Target, a bacterial cupin domain-containing protein (the sequence may be one domain of it): MSLSQANAQTPPANTAARQTELFKTTMNDVLGRVVTLRRLERDAGTGSGPHRHPGSHTFGYVLEGSYEVKVGDGPLQKLGPGGTFYEPPGALHAVSRNGSSTQPVKYLVIQVSDPTKPQTVPE
Starting binder, an 88-residue minibinder: DDEEDDDAALAYLKALFSAKQAKEIAKLLKAVVKQMRKLAKQGKITEEQFELVKIVAKSPIRNFAKAFGKNDKKLGKKLNKMADEIDQ

Backbone model:
Amino acid sequence: MSLSQANAQTPPANTAARQTELFKTTMNDVLGRVVTLRRLERDAGTGSGPHRHPGSHTFGYVLEGSYEVKVGDGPLQKLGPGGTFYEPPGALHAVSRNGSSTQPVKYLVIQVSDPTKPQTVPE
Amino acid sequence: DDEEDDDAALAYLKALFSAKQAKEIAKLLKAVVKQMRKLAKQGKITEEQFELVKIVAKSPIRNFAKAFGKNDKKLGKKLNKMADEIDQ
């Protein structure tokens, strides 16, 4: 028996979203913080494991499909097009997954980051 | 339906953030938009990319305005004005 059998109830495949970095730039007036805009796509039935962004404010906006997100101990948020989410620096991104078993999800992310800190750390 | 989902998300915002933190995050987002506007004028990001920045930045500020504005109309108006300024 493998470790994956112990996780049989986790239906989303643990697959990173496809990311397109639209731009990345340094801000002049906020301690040299970096601003990044990305477009992300996740296939139906996929998600990522828990993680944190220690130095980043993370702002999400759903373009198409359904996205499910849980930040820290907050509620599971089910977001359709136009739905938004926010992760303060260091918060646990506890759930990150496509909310649909049949349709992809596309969303935007802006991060405002301290470049001296890791972008993502696993929980 | 949508209003009930908004109420749960708004309650979460008030549970995790103070009014001071909401104002600080809104100021950060305005500063981001201000610099991205300069970059768009310089051709360093496209107008389409800048429009996406405005859409993403405005929404959290509007949510803070709804969440904190129920019991503090002055703060709600201030936050909505900040979001309006992003569109300009």
């Amino acid at each position: 028996m493998s470790l994956s059998q112990a996780n049989a109830q986790t239906p989303p495949a643990n697959t990173a979203a496809r990311q397109t970095e639209l731009f990345k730039t340094t801000m002049n007036d906020v301690l040299g913080r970096v601003v990044t805009l990305r477009r992300l796509e996740r296939d139906a039935g996929t998600g990522s494991g828990p993680h944190r962004h220690p130095g980043s404010h993370t702002f999400g906006y759903v373009l198409e499909g359904s996205y499910e997100v849980k930040v820290g101990d907050g509620p599971l948020q089910k977001l359709g097009p136009g739905g938004t989410f926010y992760e303060p620096p260091g918060a646990l991104h506890a759930v990150s997954r496509n909310g649909s078993s049949t349709q992809p999800v596309k969303y935007l992310v802006i991060q405002v980051s301290d470049p001296t800190k890791p972008q993502t750390v696993p929980e | 339906d949508d209003e009930e989902d908004d109420d749960a998300a708004l309650a979460y915002l008030k549970a995790l953030f103070s009014a001071k933190q909401a104002k600080e995050i809104a100021k950060l987002l305005k500063a981001v938009v201000k610099q991205m506007r300069k970059l768009a004028k310089q051709g360093k990001i496209t107008e389409e990319q800048f429009e996406l920045v405005k859409i993403v930045a405005k929404s959290p500020i509007r949510n803070f305005a709804k969440a904190f504005g129920k019991n503090d109309k002055k703060l709600g108006k201030k936050l909505n004005k900040m979001a309006d300024e992003i569109d300009q």

The site on the target is mostly a nonpolar strand surface, with Phe23, Val35, Leu37, Phe59, Tyr61, Leu108, Ile110 and Val112 among its residues. Two loops border it: one holds Met27, Asn28 and Asp29, the other Gly74 and Pro75. The starting binder covers this surface with three helices. Helix 2 runs across the middle, with Ile25, Leu28, Leu29, Val32 and Leu39 against the strands, while Gln35 hydrogen-bonds to the backbone of the target's Thr26 and Asn28. Helix 3 adds Leu52, Val53, Ile55 and Val56, and helix 1 reaches Gly74 and Pro75 through Tyr12.

No laboratory test stands behind any of this: the structures and all effects on binding are a model's predictions. Each mutant is built on the best design so far and replaces it only if predicted binding improves.

Problem: Leu28 sits in helix 2 of the binder, against the target's His57 and Val112. What does the mutation Leu28 to Tyr do?

Solution: Predicted binding is greatly reduced, so the starting design stays. Tyr28 still touches His57 but loses Val112, and the binder's Gln35 gives up its hydrogen bond to the backbone of Thr26. New contacts from Tyr12 to Gln77 and from Val32 to Val112 do not make up for this. Perhaps a polar hydroxyl is a poor neighbour for nonpolar Val112.

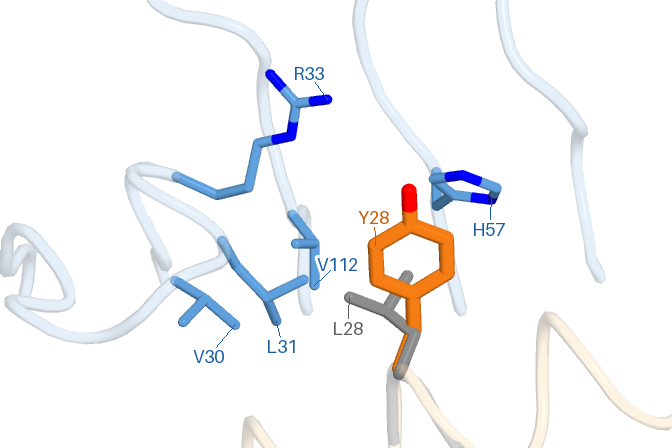
Leu28 to Tyr, with the old side chain in gray, the new one in orange, and target residues including His57 and Val112 in blue. Throughout, dashed lines are the polar contacts of just the one model drawn; the text counts only contacts that most of the models share.

Problem: Lys34, also in helix 2, has no lasting contact with the target in the starting design. What follows from Lys34 to Arg?

Solution: Predicted binding is unchanged, and the mutation is not carried forward. Arg34 does form a salt bridge with the target's Asp29, yet this brings no visible gain. Since both side chains are positively charged, the swap may simply alter little.

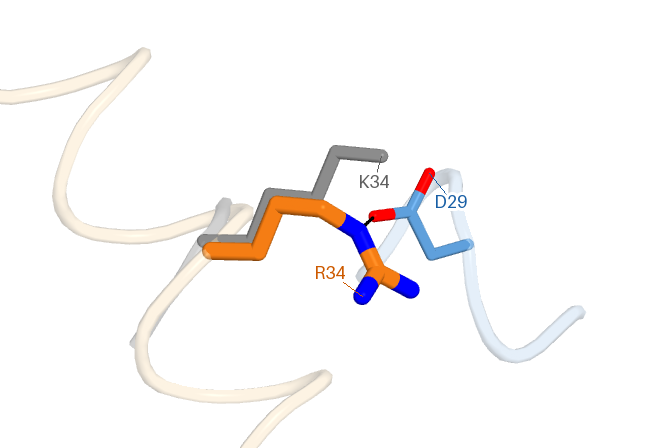
Lys34 to Arg, drawn with the target's Asp29.

Problem: Val32 is a small nonpolar residue in the middle of helix 2, resting on the target's Met27 and Val35. How does the mutant with Val32 to Trp fare?

Solution: It fares badly: predicted binding is greatly reduced, and the best design so far stands. The model finds no reliable placement for Trp32, so there are no new contacts to compare. The much larger side chain may be too big for the space Val32 fills.

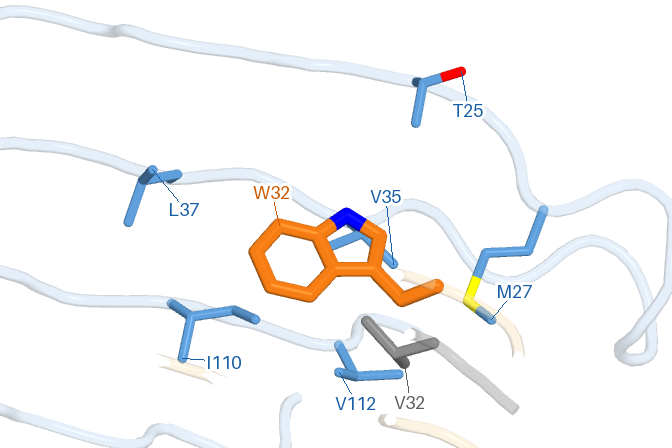
Val32 to Trp, drawn with target residues including Met27, Val35 and Ile110.

Problem: Return to Leu28, beside the target's His57 and Val112. What happens with Leu28 to Thr, a smaller and more polar side chain?

Solution: Again predicted binding is greatly reduced, and Leu28 is kept. Thr28 loses His57 and keeps only a marginal contact with Val112. The binder's Ile25 picks up His57 instead, without rescuing the mutant. Thr offers less nonpolar surface than Leu, which probably counts against it here.

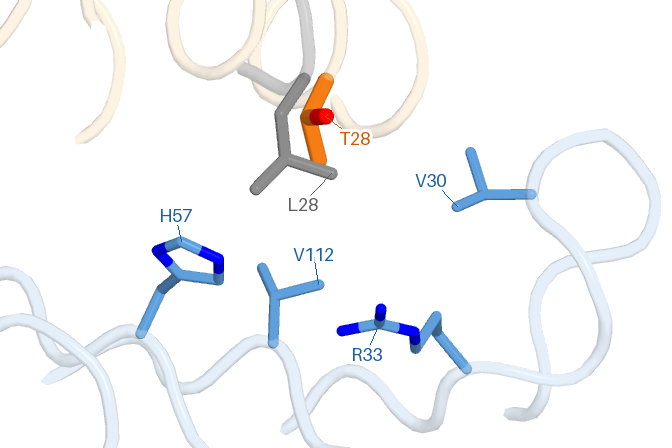
Leu28 to Thr, drawn with target residues including His57 and Val112.

Problem: One mutant combines Ala31 to Ile, Val32 to Leu, Ile55 to Tyr and Asn63 to Leu. In the best design so far, Ala31 only grazes the target's Met27 and Asp29, Val32 rests on Met27 and Val35, Ile55 touches Tyr61, and Asn63 hydrogen-bonds to Thr84. What is the joint effect?

Solution: Predicted binding is greatly reduced, and none of the four mutations is kept. The model gives no trustworthy placement for the new side chains, so the contacts cannot explain the result, nor can the blame be divided among them. Leu63 could not, in any case, replace the side-chain hydrogen bond of Asn63.

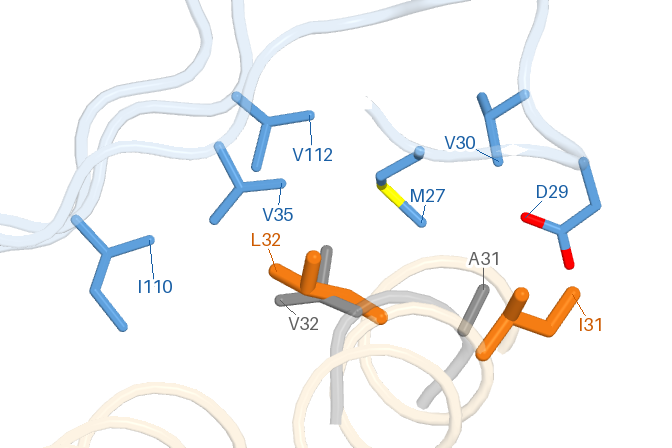
Val32 to Leu and Ala31 to Ile, laid onto the earlier design's pose near target residues including Met27, Asp29 and Val35.

Problem: Another mutant joins Tyr12 to Phe, Met36 to Ala, Lys38 to Arg and Ile55 to Lys. Beforehand, Tyr12 rests on the target's Gly74 and Pro75, Met36 on Phe23 and Thr25, and Ile55 on Tyr61, while Lys38 has no lasting contact. Where does this combination lead?

Solution: Predicted binding is improved, and all four mutations are carried forward. Phe12 and Lys55 keep the contacts of the residues they replace, and Ala36 drops those of Met36. Arg38 now touches Asn28 and forms a salt bridge with Asp29, which the unmutated Lys34 also does. Leu28 gains Val30 and Val32 gains Ile110, while Gln49 loses Phe23 and Leu52 loses Leu37. Added positive charge near Asp29 may help, but the four mutations were not separated.

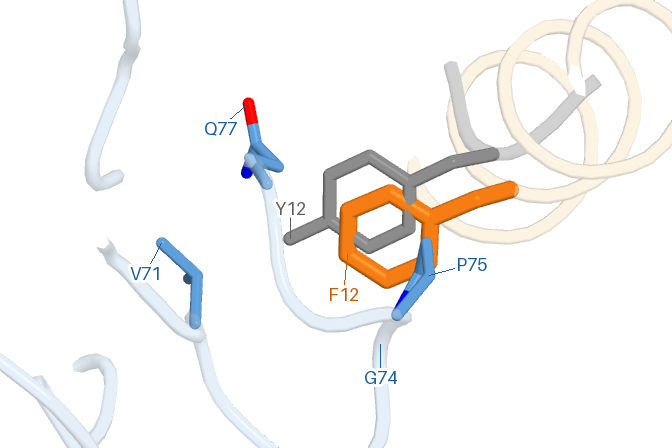
Tyr12 to Phe, drawn with the target's Val71, Gly74, Pro75 and Gln77.

Problem: On this new best design, a mutant carries Leu16 to Ile, Ile25 to Leu, Arg38 to Gln and Leu39 to Trp. Leu16 only brushes the target's Pro88, Ile25 lies on Phe59 and Tyr86, Arg38 pairs with Asp29, and Leu39 sits against Phe23 and Thr25. Do the changes add up to a gain?

Solution: No, predicted binding is reduced, and the previous design is retained. Trp39 spreads over more of the target, adding Thr26, Met27 and Val35, and Leu25 adds His57. Against that, Ile16 and Gln38 have no lasting contact, and the binder's Phe17, Leu28 and Val32 each lose one. Losing the positive charge opposite Asp29 could contribute, though no single mutation can be held responsible.

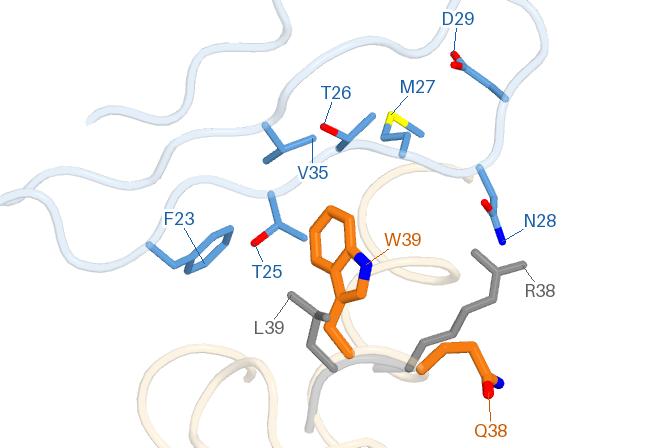
Leu39 to Trp and Arg38 to Gln, drawn with target residues including Phe23, Asp29 and Val35.

Problem: Leu39, near the end of helix 2, touches the target's Phe23 and Thr25. What does Leu39 to Lys do by itself?

Solution: The mutant is rejected, with predicted binding greatly reduced. Lys39 still reaches Thr25 but no longer touches Phe23. A charged side chain is likely a poor match for that nonpolar aromatic ring.

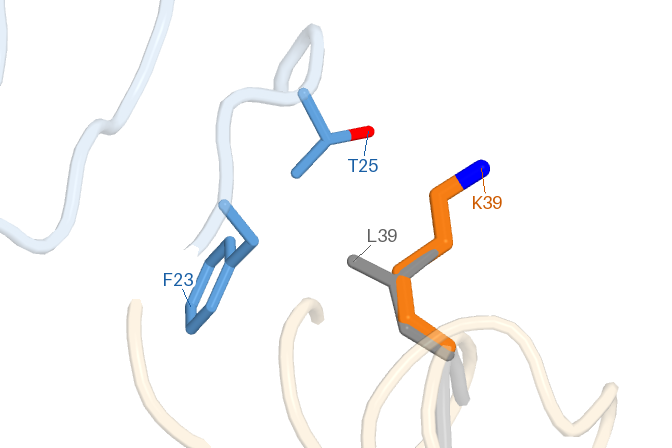
Leu39 to Lys, drawn with the target's Phe23 and Thr25.

Problem: Lys55 in helix 3 lies against the target's Tyr61. Does it matter if the charge goes, as in Lys55 to Leu?

Solution: Apparently not. Predicted binding is unchanged, so Lys55 stays in the best design so far. Leu55 makes the same contact with Tyr61, which suggests that the positive charge is not essential here.

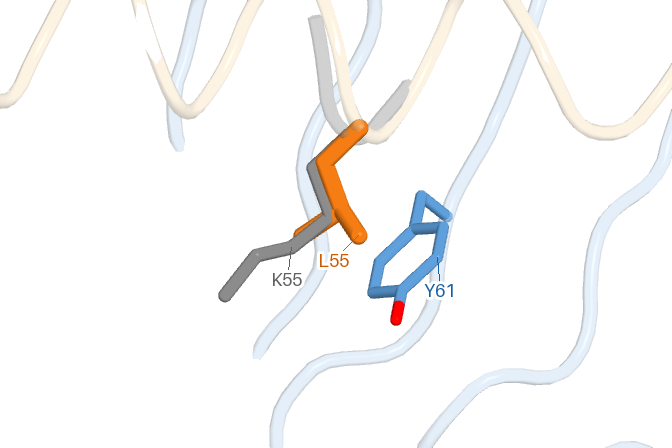
Lys55 to Leu, drawn with the target's Tyr61.

Problem: Gln35 is the polar residue in the middle of helix 2. It hydrogen-bonds to the backbone of the target's Thr26 and Asn28 and to the Asn28 side chain, and it rests on Met27. Can another polar residue serve, as in Gln35 to His?

Solution: Predicted binding is greatly reduced, and Gln35 remains. His35 keeps Met27 and the bond to the Thr26 backbone and adds one to Thr25, but both bonds to Asn28 disappear. Nearby, Lys34 loses its salt bridge with Asp29, Arg38 loses Asn28, and Val32 loses Ile110. Being polar is probably not enough; His differs in shape and meets a different set of partners.

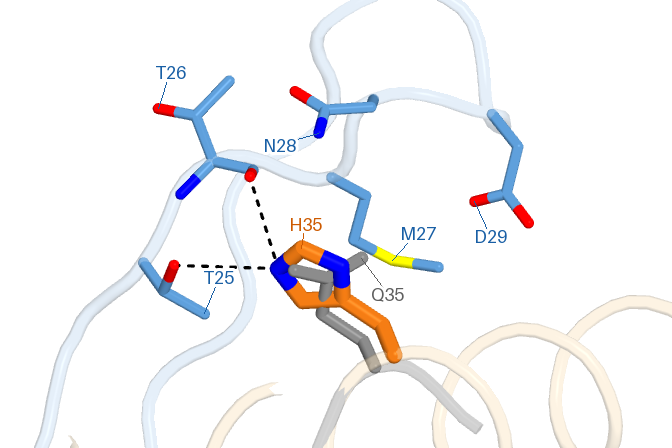
Gln35 to His, drawn with target residues including Thr25, Thr26 and Asn28.

Problem: Next come Phe17 to Trp, Leu29 to His, Lys34 to Leu and Leu52 to Ile together. Phe17 touches the target's Tyr86 and Pro88, Leu29 touches Phe59, Lys34 pairs with Asp29, and Leu52 rests on Leu108. How does the mutant compare?

Solution: It compares poorly, with predicted binding greatly reduced, and nothing is carried forward. Trp17, His29 and Ile52 all keep their predecessors' contacts, whereas Leu34 merely skims Asp29. Elsewhere in the binder, Val53 loses Ile110 and Val56 loses Phe59. Uncharged Leu34 cannot form a salt bridge, which may be part of the cause, but the four effects remain tangled.

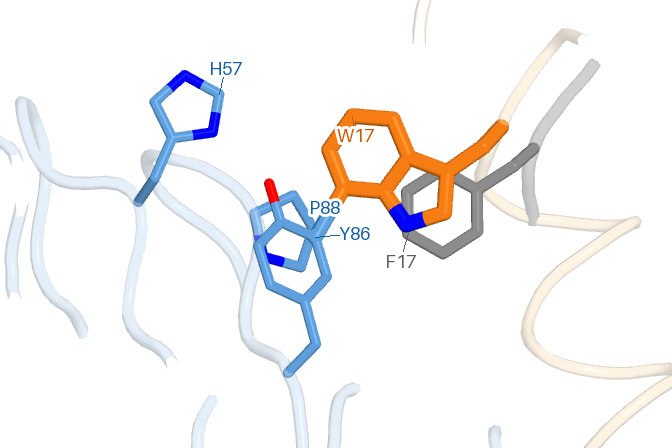
Phe17 to Trp, drawn with the target's His57, Tyr86 and Pro88.

Problem: Leu29 in helix 2 rests on the target's Phe59. What if an aromatic residue takes its place, through Leu29 to Tyr alone?

Solution: Predicted binding is greatly reduced, and Leu29 is kept. Tyr29 still meets Phe59, but the binder's Ile25 and Val56 both lose that residue, and Ser59 loses Thr84. A new contact from Gln49 to Leu22 does not compensate. The larger side chain may crowd its neighbours.

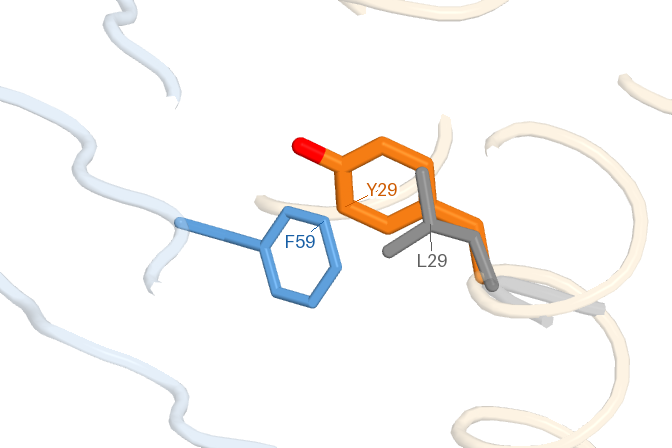
Leu29 to Tyr, drawn with the target's Phe59.

Problem: In the best design so far, Lys34 forms a salt bridge with the target's Asp29. What does Lys34 to Tyr do?

Solution: The mutation leaves predicted binding greatly reduced and is dropped. Tyr34 has no lasting contact with the target. The binder's Leu28 also loses Val30, and Gln35 loses its hydrogen bonds to Asn28. Tyr is neutral and cannot pair with acidic Asp29, a likely part of the loss.

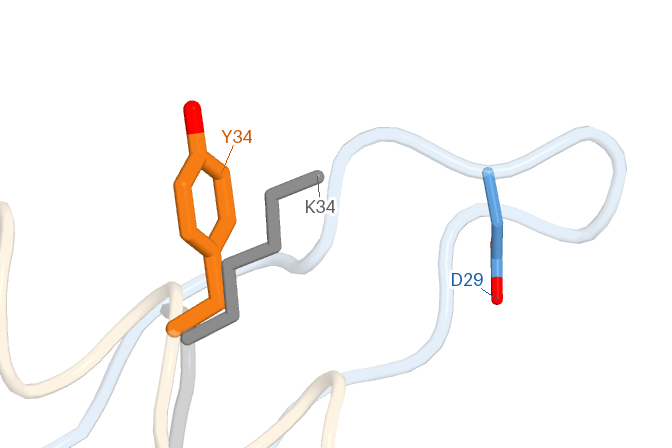
Lys34 to Tyr, drawn with the target's Asp29.

Problem: Ile25, at the start of helix 2, lies on two aromatic residues of the target, Phe59 and Tyr86. Is a slightly smaller side chain enough, as in Ile25 to Val?

Solution: It seems to be: predicted binding is unchanged, though without a gain the mutation is not adopted. Val25 keeps both contacts. The two side chains are similarly nonpolar and close in size, which would fit the result.

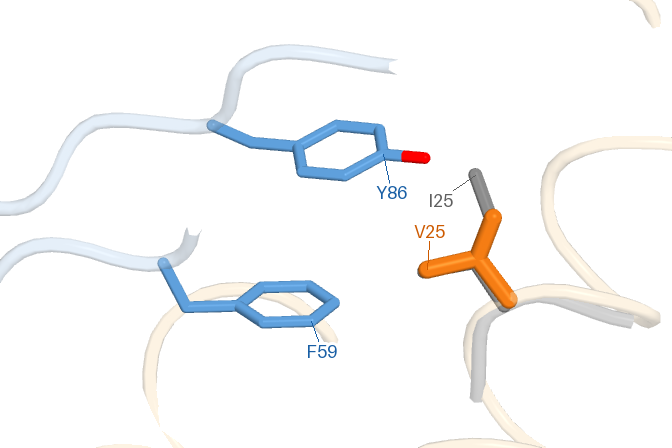
Ile25 to Val, drawn with the target's Phe59 and Tyr86.

Problem: A further mutant combines Leu28 to Ile, Gln35 to Leu, Ile45 to Asn and Val53 to Ala. Leu28 touches the target's Val30, His57 and Val112, Gln35 holds its hydrogen bonds to Thr26 and Asn28, Ile45 rests on Phe23, and Val53 on Phe23 and Ile110. What becomes of binding?

Solution: Predicted binding is greatly reduced, and the best design so far is left as it is. The model cannot place the new side chains dependably, so there is no contact-based explanation and no way to rank the four mutations. Leu35 would certainly lack the side-chain hydrogen bonds of Gln35.

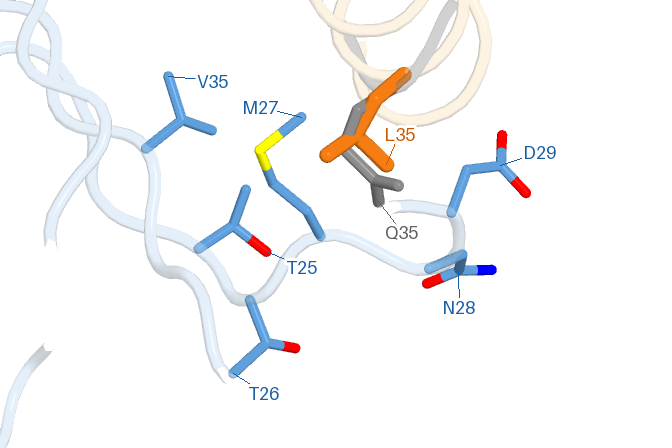
Gln35 to Leu, laid onto the earlier design's pose near target residues including Thr26, Met27 and Asn28.

Problem: Gln35 can also be tested alone against a nonpolar residue of similar length. What does Gln35 to Met do?

Solution: Predicted binding is reduced, and Gln35 holds its place. Met35 rests on the target's Thr25, Met27 and Val35 but makes none of the former hydrogen bonds. The binder's Arg38 also loses Asn28 and its salt bridge with Asp29. The added nonpolar contact probably does not repay the lost polar ones.

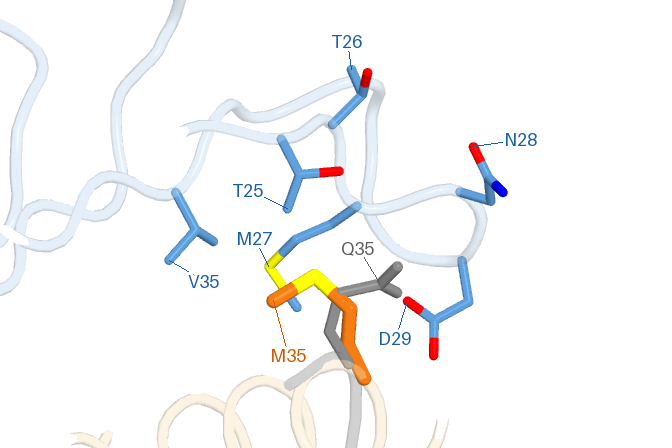
Gln35 to Met, drawn with target residues including Thr26, Asn28 and Val35.

Problem: Pro60 in helix 3 touches the target's Phe59 and has no side-chain group for hydrogen bonding. What changes with Pro60 to Asn?

Solution: Predicted binding is improved, and the mutation is carried forward. Asn60 keeps Phe59, adds Thr84, and hydrogen-bonds to the backbone of the target's Gly60. The binder's Ala9, Leu16 and Phe64 gain Gln77, Val71 and Tyr86 respectively, while Phe17 loses Pro88 and Ser59 loses Thr84. The new polar side chain likely helps by making a hydrogen bond that Pro cannot.

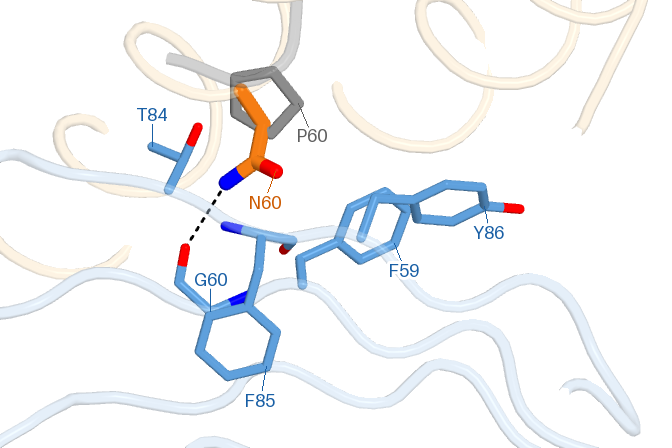
Pro60 to Asn, drawn with target residues including Phe59, Gly60 and Thr84.

This mutant is the overall best. It carries Phe12, Ala36, Arg38, Lys55 and Asn60, its predicted binding is greatly improved over the starting design, and the model is confident of its interface.

Final binder: DDEEDDDAALAFLKALFSAKQAKEIAKLLKAVVKQARRLAKQGKITEEQFELVKKVAKSNIRNFAKAFGKNDKKLGKKLNKMADEIDQ

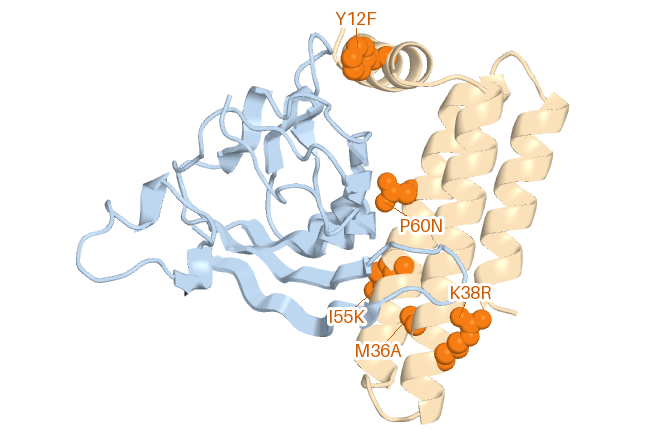
The whole final complex, with the target in pale blue, the binder in pale orange, and side chains that differ from the start as orange spheres.

What does this target want from a binder? The predictions favor a nonpolar face on helix 2. Leu28 and Leu29 do best as Leu: Tyr or Thr at 28, and Tyr at 29, each greatly reduce predicted binding alone. Val32 does not tolerate Trp, and Leu39 does not tolerate Lys. Position 25 is more forgiving, since Ile and Val come out alike.

Among these nonpolar residues, position 35 needs Gln, whose hydrogen bonds to Thr26 and Asn28 neither His nor Met fully reproduces. Near the target's Asp29, a positive charge is the sensible choice. Lys34 to Tyr is costly alone, while the value of Arg38 is less certain because it was only changed alongside other residues.

On helix 3, Asn60 is the clearest single gain, adding a hydrogen bond to the backbone of Gly60. Position 55 accepts Lys or Leu against Tyr61. Phe12 and Ala36 belong to an improved combination, so their separate worth is unknown.

The predictions advise against placing polar or oversized side chains on the nonpolar face of helix 2, giving up the hydrogen bonds of Gln35, or leaving Asp29 without a positively charged partner. They also warn that extra contacts alone do not guarantee stronger predicted binding.